Q: A tryptophan lies open to contact on the bacterial peptide methionine sulfoxide reductase MsrB, near a proline and a phenylalanine. What does a surface like this want from a 63-residue, three-helix minibinder?

The target: MRNWEAGEVKIFDYKSETEVTVDRIVKPEEEYGKQLPADVFRIVREQGTETPFSGKYVDHRQKGIYRCVVCGTDLFLSDAKFESGTGWPSFSQPVSPLNILEESDMSGGMVRTEVRCARCGSHLGHVFDDGPKPTGMRYCMNSAALAFEGIP

The starting binder: MHPALRELYLLAMRGGEDPEKMEAKIAEVDAEYGKMTPEDQEFFEDFKRGWRRYERRRRRRQQ

Computed backbone of the complex, before any changes:
Amino acid sequence: MRNWEAGEVKIFDYKSETEVTVDRIVKPEEEYGKQLPADVFRIVREQGTETPFSGKYVDHRQKGIYRCVVCGTDLFLSDAKFESGTGWPSFSQPVSPLNILEESDMSGGMVRTEVRCARCGSHLGHVFDDGPKPTGMRYCMNSAALAFEGIP
Amino acid sequence: MHPALRELYLLAMRGGEDPEKMEAKIAEVDAEYGKMTPEDQEFFEDFKRGWRRYERRRRRRQQ
Repeated sequence: MRNWEAGEVKIFDYKSETEVTVDRIVKPEEEYGKQLPADVFRIVREQGTETPFSGKYVDHRQKGIYRCVVCGTDLFLSDAKFESGTGWPSFSQPVSPLNILEESDMSGGMVRTEVRCARCGSHLGHVFDDGPKPTGMRYCMNSAALAFEGIP
Repeated sequence: MHPALRELYLLAMRGGEDPEKMEAKIAEVDAEYGKMTPEDQEFFEDFKRGWRRYERRRRRRQQ
């Protein structure tokens, strides 16, 4: 995996509503391969392409929280989810900017901003500046990168 | 990825597209089906299933 080293990272914990310092998760890629279904691994560790409109969260509307499928870090609230008309679930903002990394991505013949989990470095998707007010942002996430938990 | 399929993928990424425009692009990719790899064919079949499910739900909401 790209440029990912041991260390500490500050993340926001939604349940406690506090910022906490945790260890970054650094594992050999083969351990992720044993841990994750092959299709999830291809997306989150190998930056594969999730087929548009195929993901389980594209039209998902339940109230709750979306977490990193790999490490469980809180990523997006359902309150930030909006109907973008794209083939992927879209969010206007993360639960905290601390919980994600944004990096330039020149792959695929275009310049995009990749979004990664701040704790484990897994590929989540891309962010665009064509989202709804007030943030103006569209976090376009792979369903395969997310694990949902309902909140009453 | 076959160029026509890539164009369909990019159209989906932009969002907000007119359903007729999406169906027209799907038809263009269908015309290239035999020239695609098995991997691209599978991707395209998954795309079509997902798009049609999404469209049915969208239409239901508008009724």

A: All structures and binding effects discussed here are predictions, and none is a measurement. That tryptophan is the target's Trp88. Binder helix 1 lies against it, while all three helices gather around the target's Pro52 and Phe53. The far end of helix 3 reaches a charged patch formed by target Asp59, Arg61 and Glu83.

Q: Take the best design so far as the baseline. How does a variant with Y9I in helix 1 and R57N in helix 3 compare?

A: Predicted affinity hardly moves, so the baseline stays. Binder Tyr9 rests against target Thr49, Pro52 and Trp88, whereas the smaller isoleucine reaches only Pro52. Binder Asn57 replaces a salt bridge to target Asp59 with a hydrogen bond. Both swaps seem tolerated, though opposing effects could cancel.

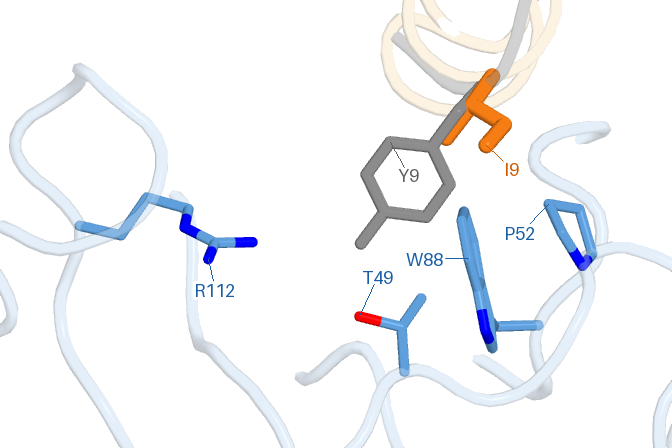
Y9I, with the old side chain in gray, the new one in orange, and target Thr49, Pro52, Trp88 and Arg112 in blue. In every panel, a dashed line is a polar contact in that particular model; some don't hold up in repeat predictions, and the text doesn't count them.

Q: What about R6K, in helix 1?

A: It ranks about the same and is not kept. Binder Arg6 donates a hydrogen bond to the backbone of target Gly108, which lysine only grazes. That bond apparently contributes little.

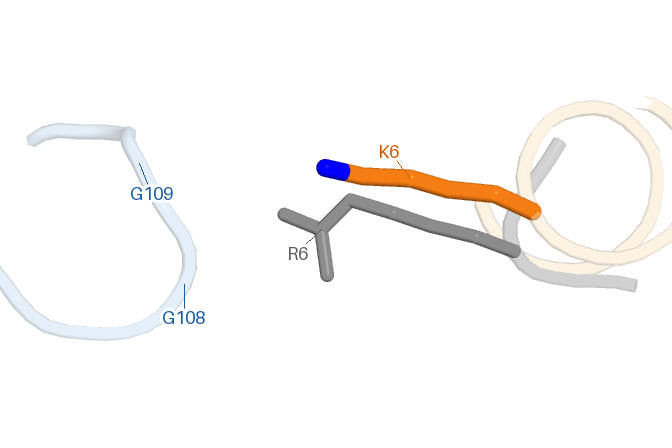
R6K beside target Gly108 and Gly109.

Q: And R57P, in helix 3?

A: The modelled interaction holds steady, and the baseline stands. Proline gives up the salt bridge to target Asp59, but binder Arg58 now pairs with target Asp59 and Glu83. The neighboring arginine may be compensating.

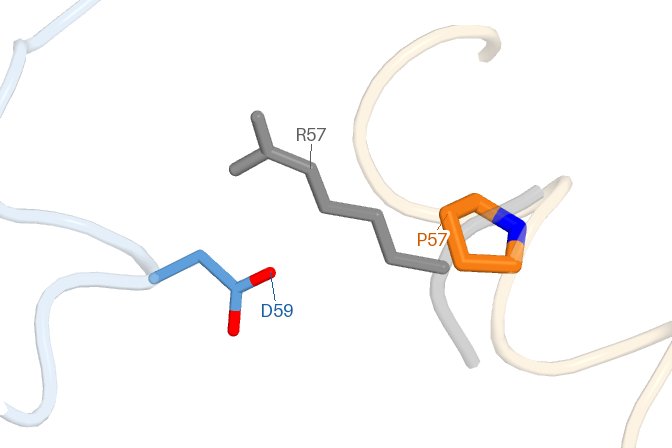
R57P near target Asp59.

Q: What does F47Q do, in the middle of helix 3?

A: Predicted affinity rises sharply, and this variant becomes the baseline. Binder Phe47 touches target Pro52 and Phe53, while glutamine keeps only Pro52. Elsewhere, binder Ala12 gains a backbone hydrogen bond with target Gly87, and binder Arg57 loses its salt bridge. Removing the bulky ring may let helix 1 settle more closely against the target.

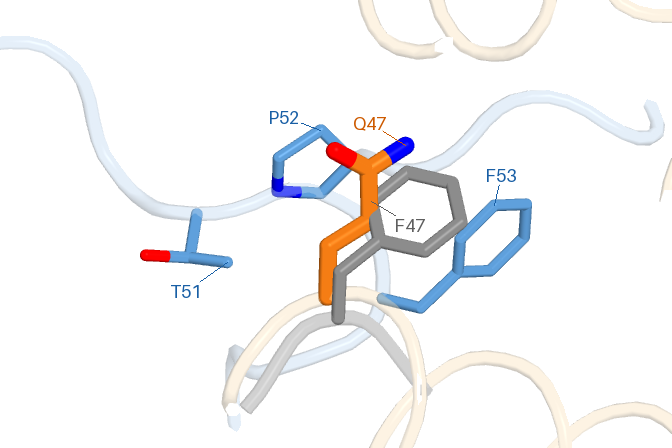
F47Q with target Thr51, Pro52 and Phe53.

Q: How does G15D fare, in the loop after helix 1?

A: It brings a large predicted loss and is dropped. Binder Gly15 skims target Ser84, Gly85 and Thr86. The aspartate variant cannot be placed reliably, so there are no new contacts to read. Plausibly the loop needs glycine's backbone flexibility, or has no room for a charged side chain.

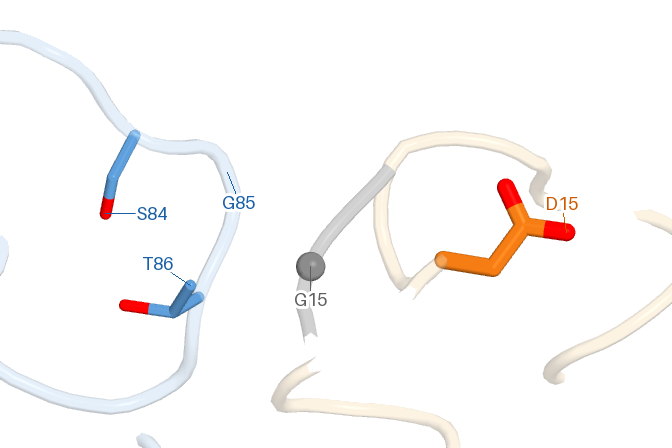
G15D, laid onto the earlier design's pose, by target Ser84, Gly85 and Thr86.

Q: And F43N, in helix 3?

A: This variant ranks far worse, so the binder keeps Phe43. Its ring covers target Thr49, Thr51 and Pro52, and with asparagine the binding arrangement becomes uncertain. A small polar amide probably cannot replace that broad nonpolar cover.

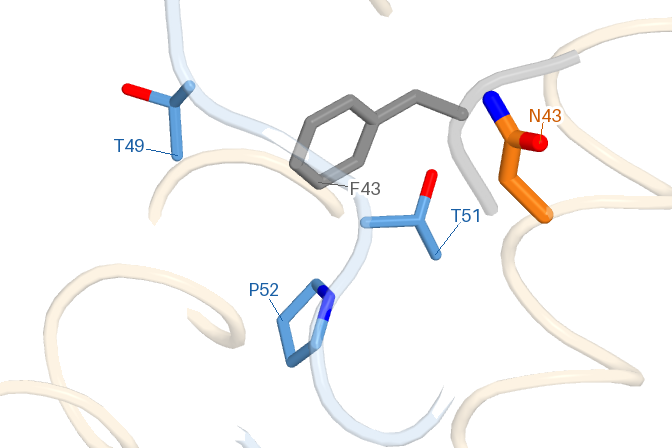
F43N with target Thr49, Thr51 and Pro52.

Q: Suppose E17Y in the loop comes with Q47F and W51Y in helix 3?

A: Predicted affinity falls, and none of the swaps is carried forward. Binder Tyr17 meets target Gly85, where glutamate has no lasting contact. Binder Phe47 regains target Phe53, which Tyr51 touches just as the tryptophan does, and binder Tyr9 leaves target Thr49. Undoing the favorable glutamine swap is a likely cause, but it is not isolated here.

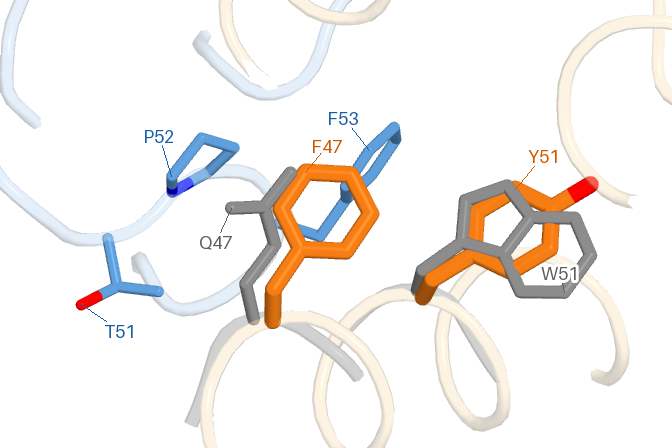
Q47F and W51Y around target Thr51, Pro52 and Phe53.

Q: What happens with R57H?

A: There is no appreciable predicted change, and the baseline holds. Binder Arg57 by now only brushes target Asp59. Histidine forms a hydrogen bond to it, and binder Asp46 adds one to target Thr51. Such bonds may earn little because water competes for the same groups.

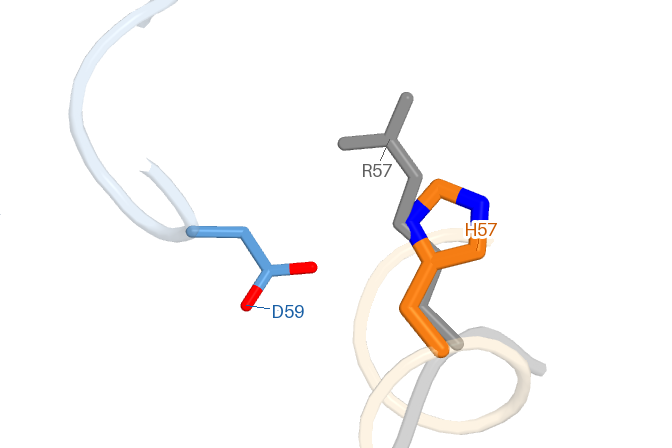
R57H next to target Asp59.

Q: How about Q47V together with R61Y, near the end of helix 3?

A: The modelled interaction gets much weaker, so both are discarded. Binder Val47 touches target Thr51 as well as Pro52. Binder Tyr61 forms a hydrogen bond with the target's own Arg61, removing a pairing of like charges but giving up a salt bridge to target Asp59, which binder Arg57 takes over. These contacts do not explain so large a loss.

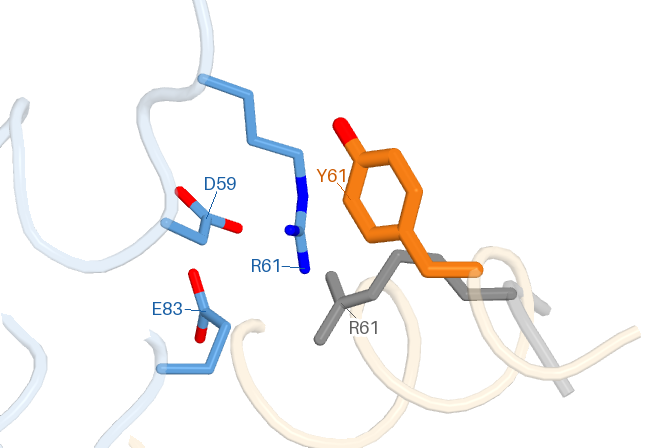
Binder swap R61Y among target Asp59, Arg61 and Glu83.

Q: What do R6F and M13E do, both in helix 1?

A: They give a predicted gain and form the new baseline. Binder Phe6 trades the hydrogen bond to target Gly108 for nonpolar contact with target Met110. Binder Glu13 loses methionine's contact with Met110, but still lies against target Trp88 and Phe128 and keeps the backbone hydrogen bond to target Arg138. It also adds a salt bridge to target Arg112, while binder Ala12 gains contact with Trp88. Each swap suits its surroundings, and either could be responsible.

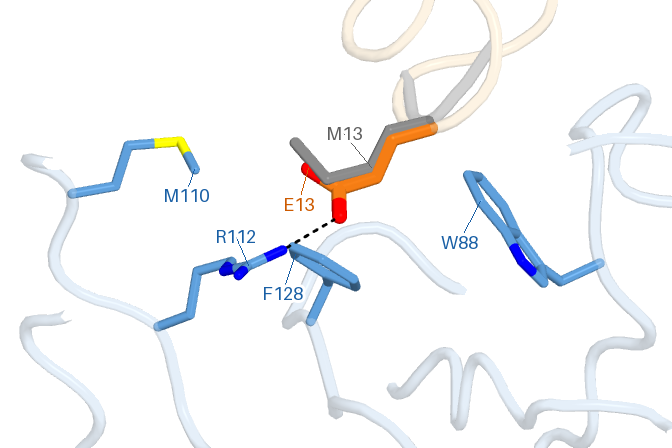
M13E with target Trp88, Met110, Arg112 and Phe128.

Q: And A4V in helix 1, with Q47I and R58M in helix 3?

A: Predicted affinity falls steeply, leaving the baseline as it is. Binder position 4 stays away from the target, Ile47 touches target Pro52 as glutamine does, and binder Met58 comes just within reach of target Asp59 and Glu83. Binder Ala12 loses target Trp88, and binder Arg14 approaches the like-charged target Arg138. Helix 1 may have shifted, but no single swap can be blamed.

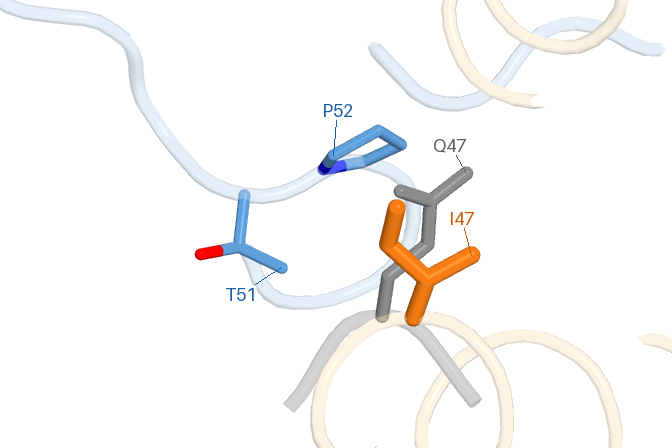
Q47I beside target Thr51 and Pro52.

Q: What about L10M in helix 1, with Q47F and W51Y?

A: That variant ranks far worse and is set aside. Binder Met10 keeps leucine's contact with target Met110, and the binder's Phe47 and Tyr51 both meet target Phe53. However, binder Ala12 comes off target Trp88, and binder Phe43 off target Thr49. This aromatic pair has now appeared in two losing variants, which suggests that it disturbs the fit nearby.

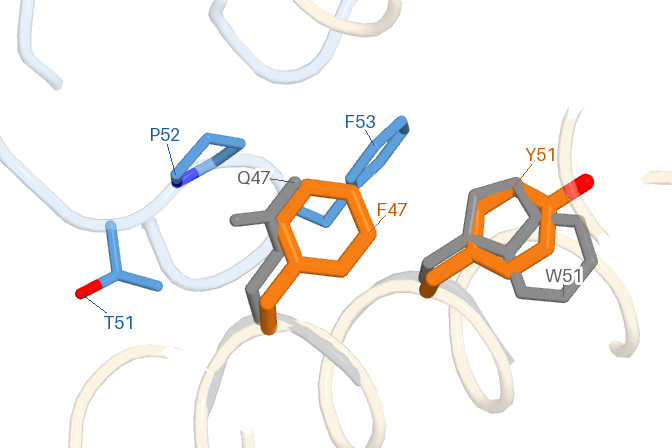
Q47F and W51Y with target Thr51, Pro52 and Phe53.

Q: How do E13D and R57Y turn out?

A: The predicted loss is large, and neither is kept. Binder Asp13 loses the salt bridge to target Arg112 and the contact with Phe128, and only grazes target Trp88 and Arg138. Binder Tyr57 settles against target Asp59 and Arg61, while binder Arg61 loses its salt bridge. Aspartate has glutamate's charge but is one carbon shorter, so inadequate reach is a likely explanation, although the tyrosine may contribute.

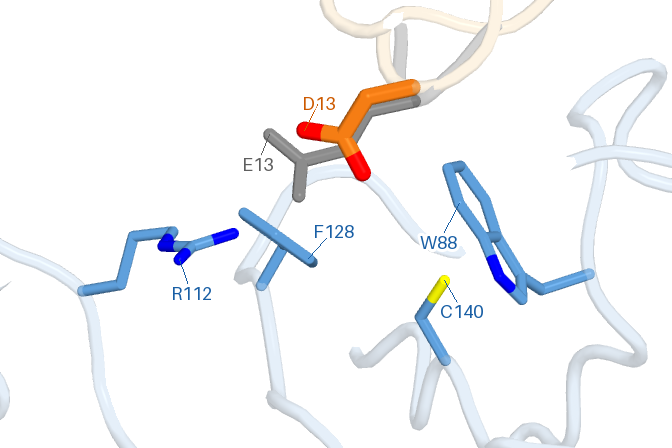
E13D with target Trp88, Arg112, Phe128 and Cys140.

Q: And Y33F in helix 2, with G50A in helix 3?

A: The ranking is essentially level, so the baseline stays. Binder position 33 makes no lasting target contact with either ring. Binder Ala50 sets its methyl group against target Phe53 and Ser54, where glycine scarcely reaches Phe53. Binder Tyr54 loses its hydrogen bond to target Glu83, perhaps offsetting the added contact.

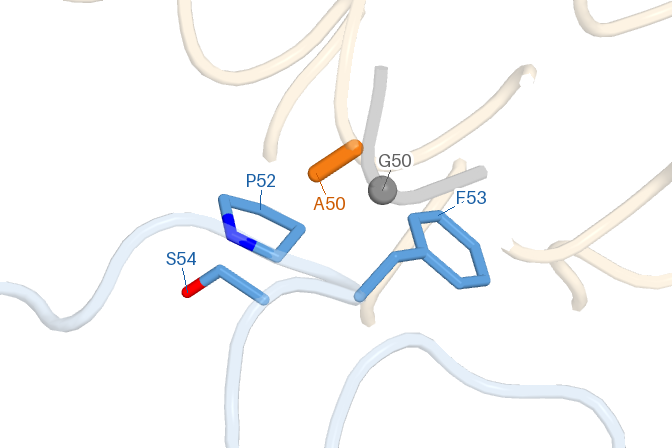
G50A by target Pro52, Phe53 and Ser54.

Q: What if E17Y and Y33F are combined with E55D, in helix 3?

A: The modelled interaction gets stronger, and all three enter the baseline. Binder Tyr17 lightly brushes target Ser84 and Gly85, and binder positions 33 and 55 remain out of contact. Elsewhere, binder Arg14 meets target Phe128, and binder Arg58 forms a salt bridge with target Glu83. The swapped residues' own contacts explain little, so the effect may be indirect.

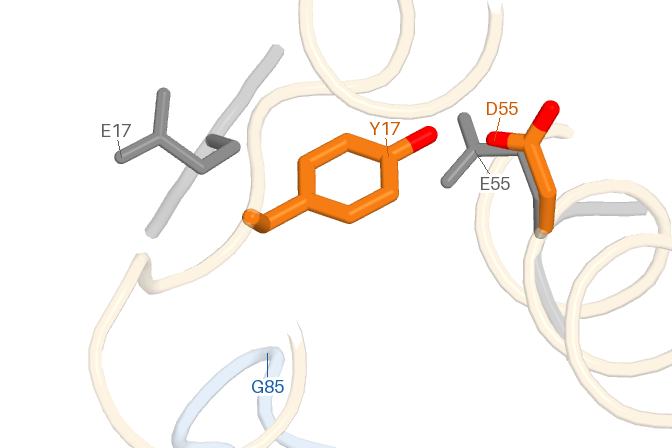
E17Y and E55D, with the old binder laid onto the new pose and target Gly85 drawn.

Q: How does Q47I fare alongside G50A?

A: Predicted affinity rises, making this the baseline. Binder Ile47 keeps the contact with target Pro52, and binder Ala50 fits against target Phe53 and Ser54. Binder Arg57 regains its salt bridge to target Asp59, while the binder's Asp46 and Tyr54 draw away from target Thr51 and Glu83, respectively. Each swap has appeared before in a variant that brought no gain, so their value seems to depend on each other or on the surrounding sequence.

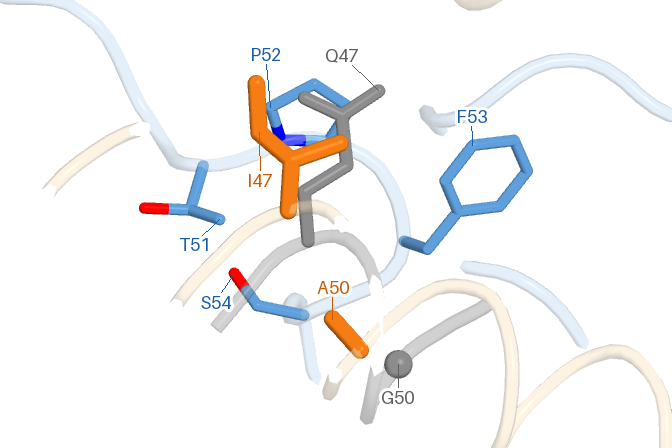
Q47I and G50A along target Thr51, Pro52, Phe53 and Ser54.

Q: What about D46S and R58A, both in helix 3?

A: Predicted affinity is about unchanged, and neither is adopted. Binder position 46 only skims target Thr51 with either side chain. Binder Ala58 gives up arginine's faint contacts with target Glu83 and Gly85. Both positions look peripheral in this baseline.

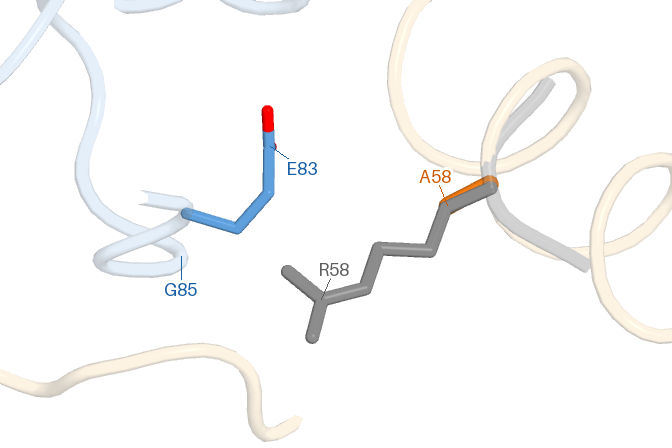
R58A near target Glu83 and Gly85.

Q: And R14D, at the end of helix 1, with A50T?

A: This variant ranks worse and is dropped. Binder Arg14 lies on target Phe128, close to the like-charged Arg112, whereas aspartate forms a salt bridge with target Arg138. Binder Thr50 keeps alanine's contacts and adds a hydrogen bond to the backbone of target Pro52. The new bonds look favorable and do not account for the loss. Both new residues are poorer helix formers, which might matter.

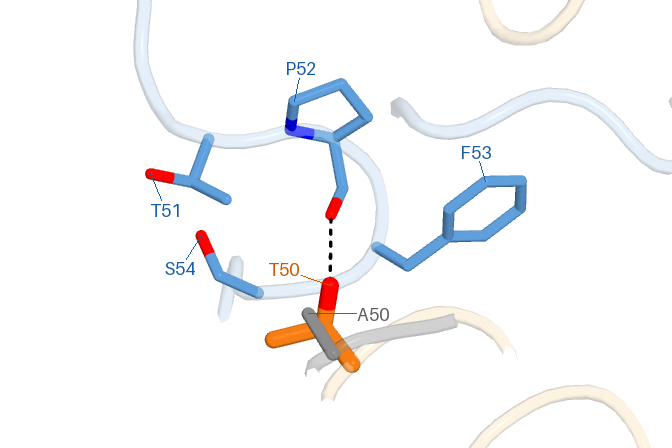
A50T with target Thr51, Pro52, Phe53 and Ser54.

Q: What do Y9L and L10Y do in helix 1?

A: The modelled interaction is about as strong as before, so the baseline stands. Binder Leu9 keeps target Pro52 but lets go of Thr49 and Trp88, while binder Tyr10 takes over leucine's contact with target Met110. Binder Ala12 picks up target Trp88, possibly compensating, and binder Phe43 loses target Pro52. As with isoleucine earlier, a smaller nonpolar residue seems acceptable at binder position 9.

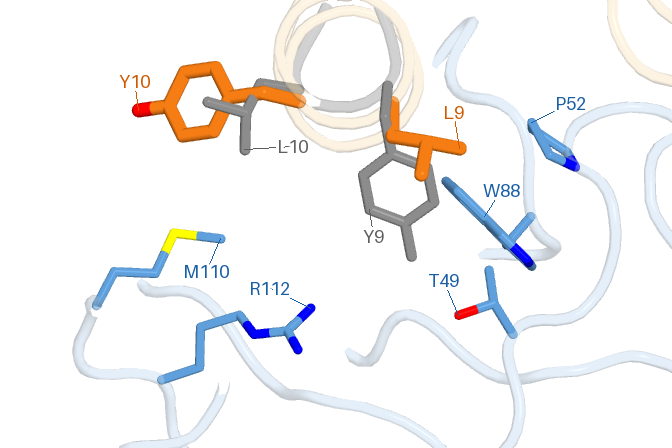
Y9L and L10Y with target Thr49, Pro52, Trp88, Met110 and Arg112.

Q: Which design comes out best overall?

A: It is the baseline carrying R6F, M13E, E17Y, Y33F, F47I, G50A and E55D relative to the start. Its predicted affinity is far higher than the starting binder's, and its interface is modelled with confidence.

Its sequence: MHPALFELYLLAERGGYDPEKMEAKIAEVDAEFGKMTPEDQEFFEDIKRAWRRYDRRRRRRQQ

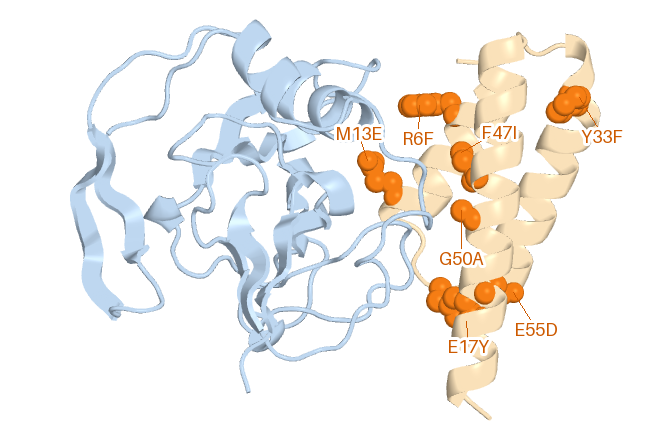
The whole final complex, with the target in pale blue, the binder in pale orange, and side chains that differ from the start as orange spheres.

Q: So what does this target want from a binder?

A: The predictions favor close nonpolar cover of target Pro52 and Phe53, supplied by the binder's Tyr9, Ala12, Met22, Phe43, Ile47, Ala50, Trp51 and Tyr54. Binder position 43 favors its aromatic ring over a small polar side chain. Position 47 is sensitive to context: glutamine ranks far above phenylalanine, and isoleucine appears in a gain only alongside Ala50.

Around target Trp88, the predictions favor glutamate at binder position 13, long enough to lie along the aromatic rings and reach target Arg112, together with binder Phe6 against target Met110. The nearby binder loop does best keeping Gly15.

The charged edge at target Asp59 appears more forgiving, with several side chains tolerated at binder position 57, and extra hydrogen bonds or salt bridges are no guarantee of a predicted gain. In the binder, the predictions argue most directly against Asp15, Asn43 and Phe47. They also caution against Asp13, Val47 with Tyr61, and Asp14 with Thr50, though those appear only in combined swaps.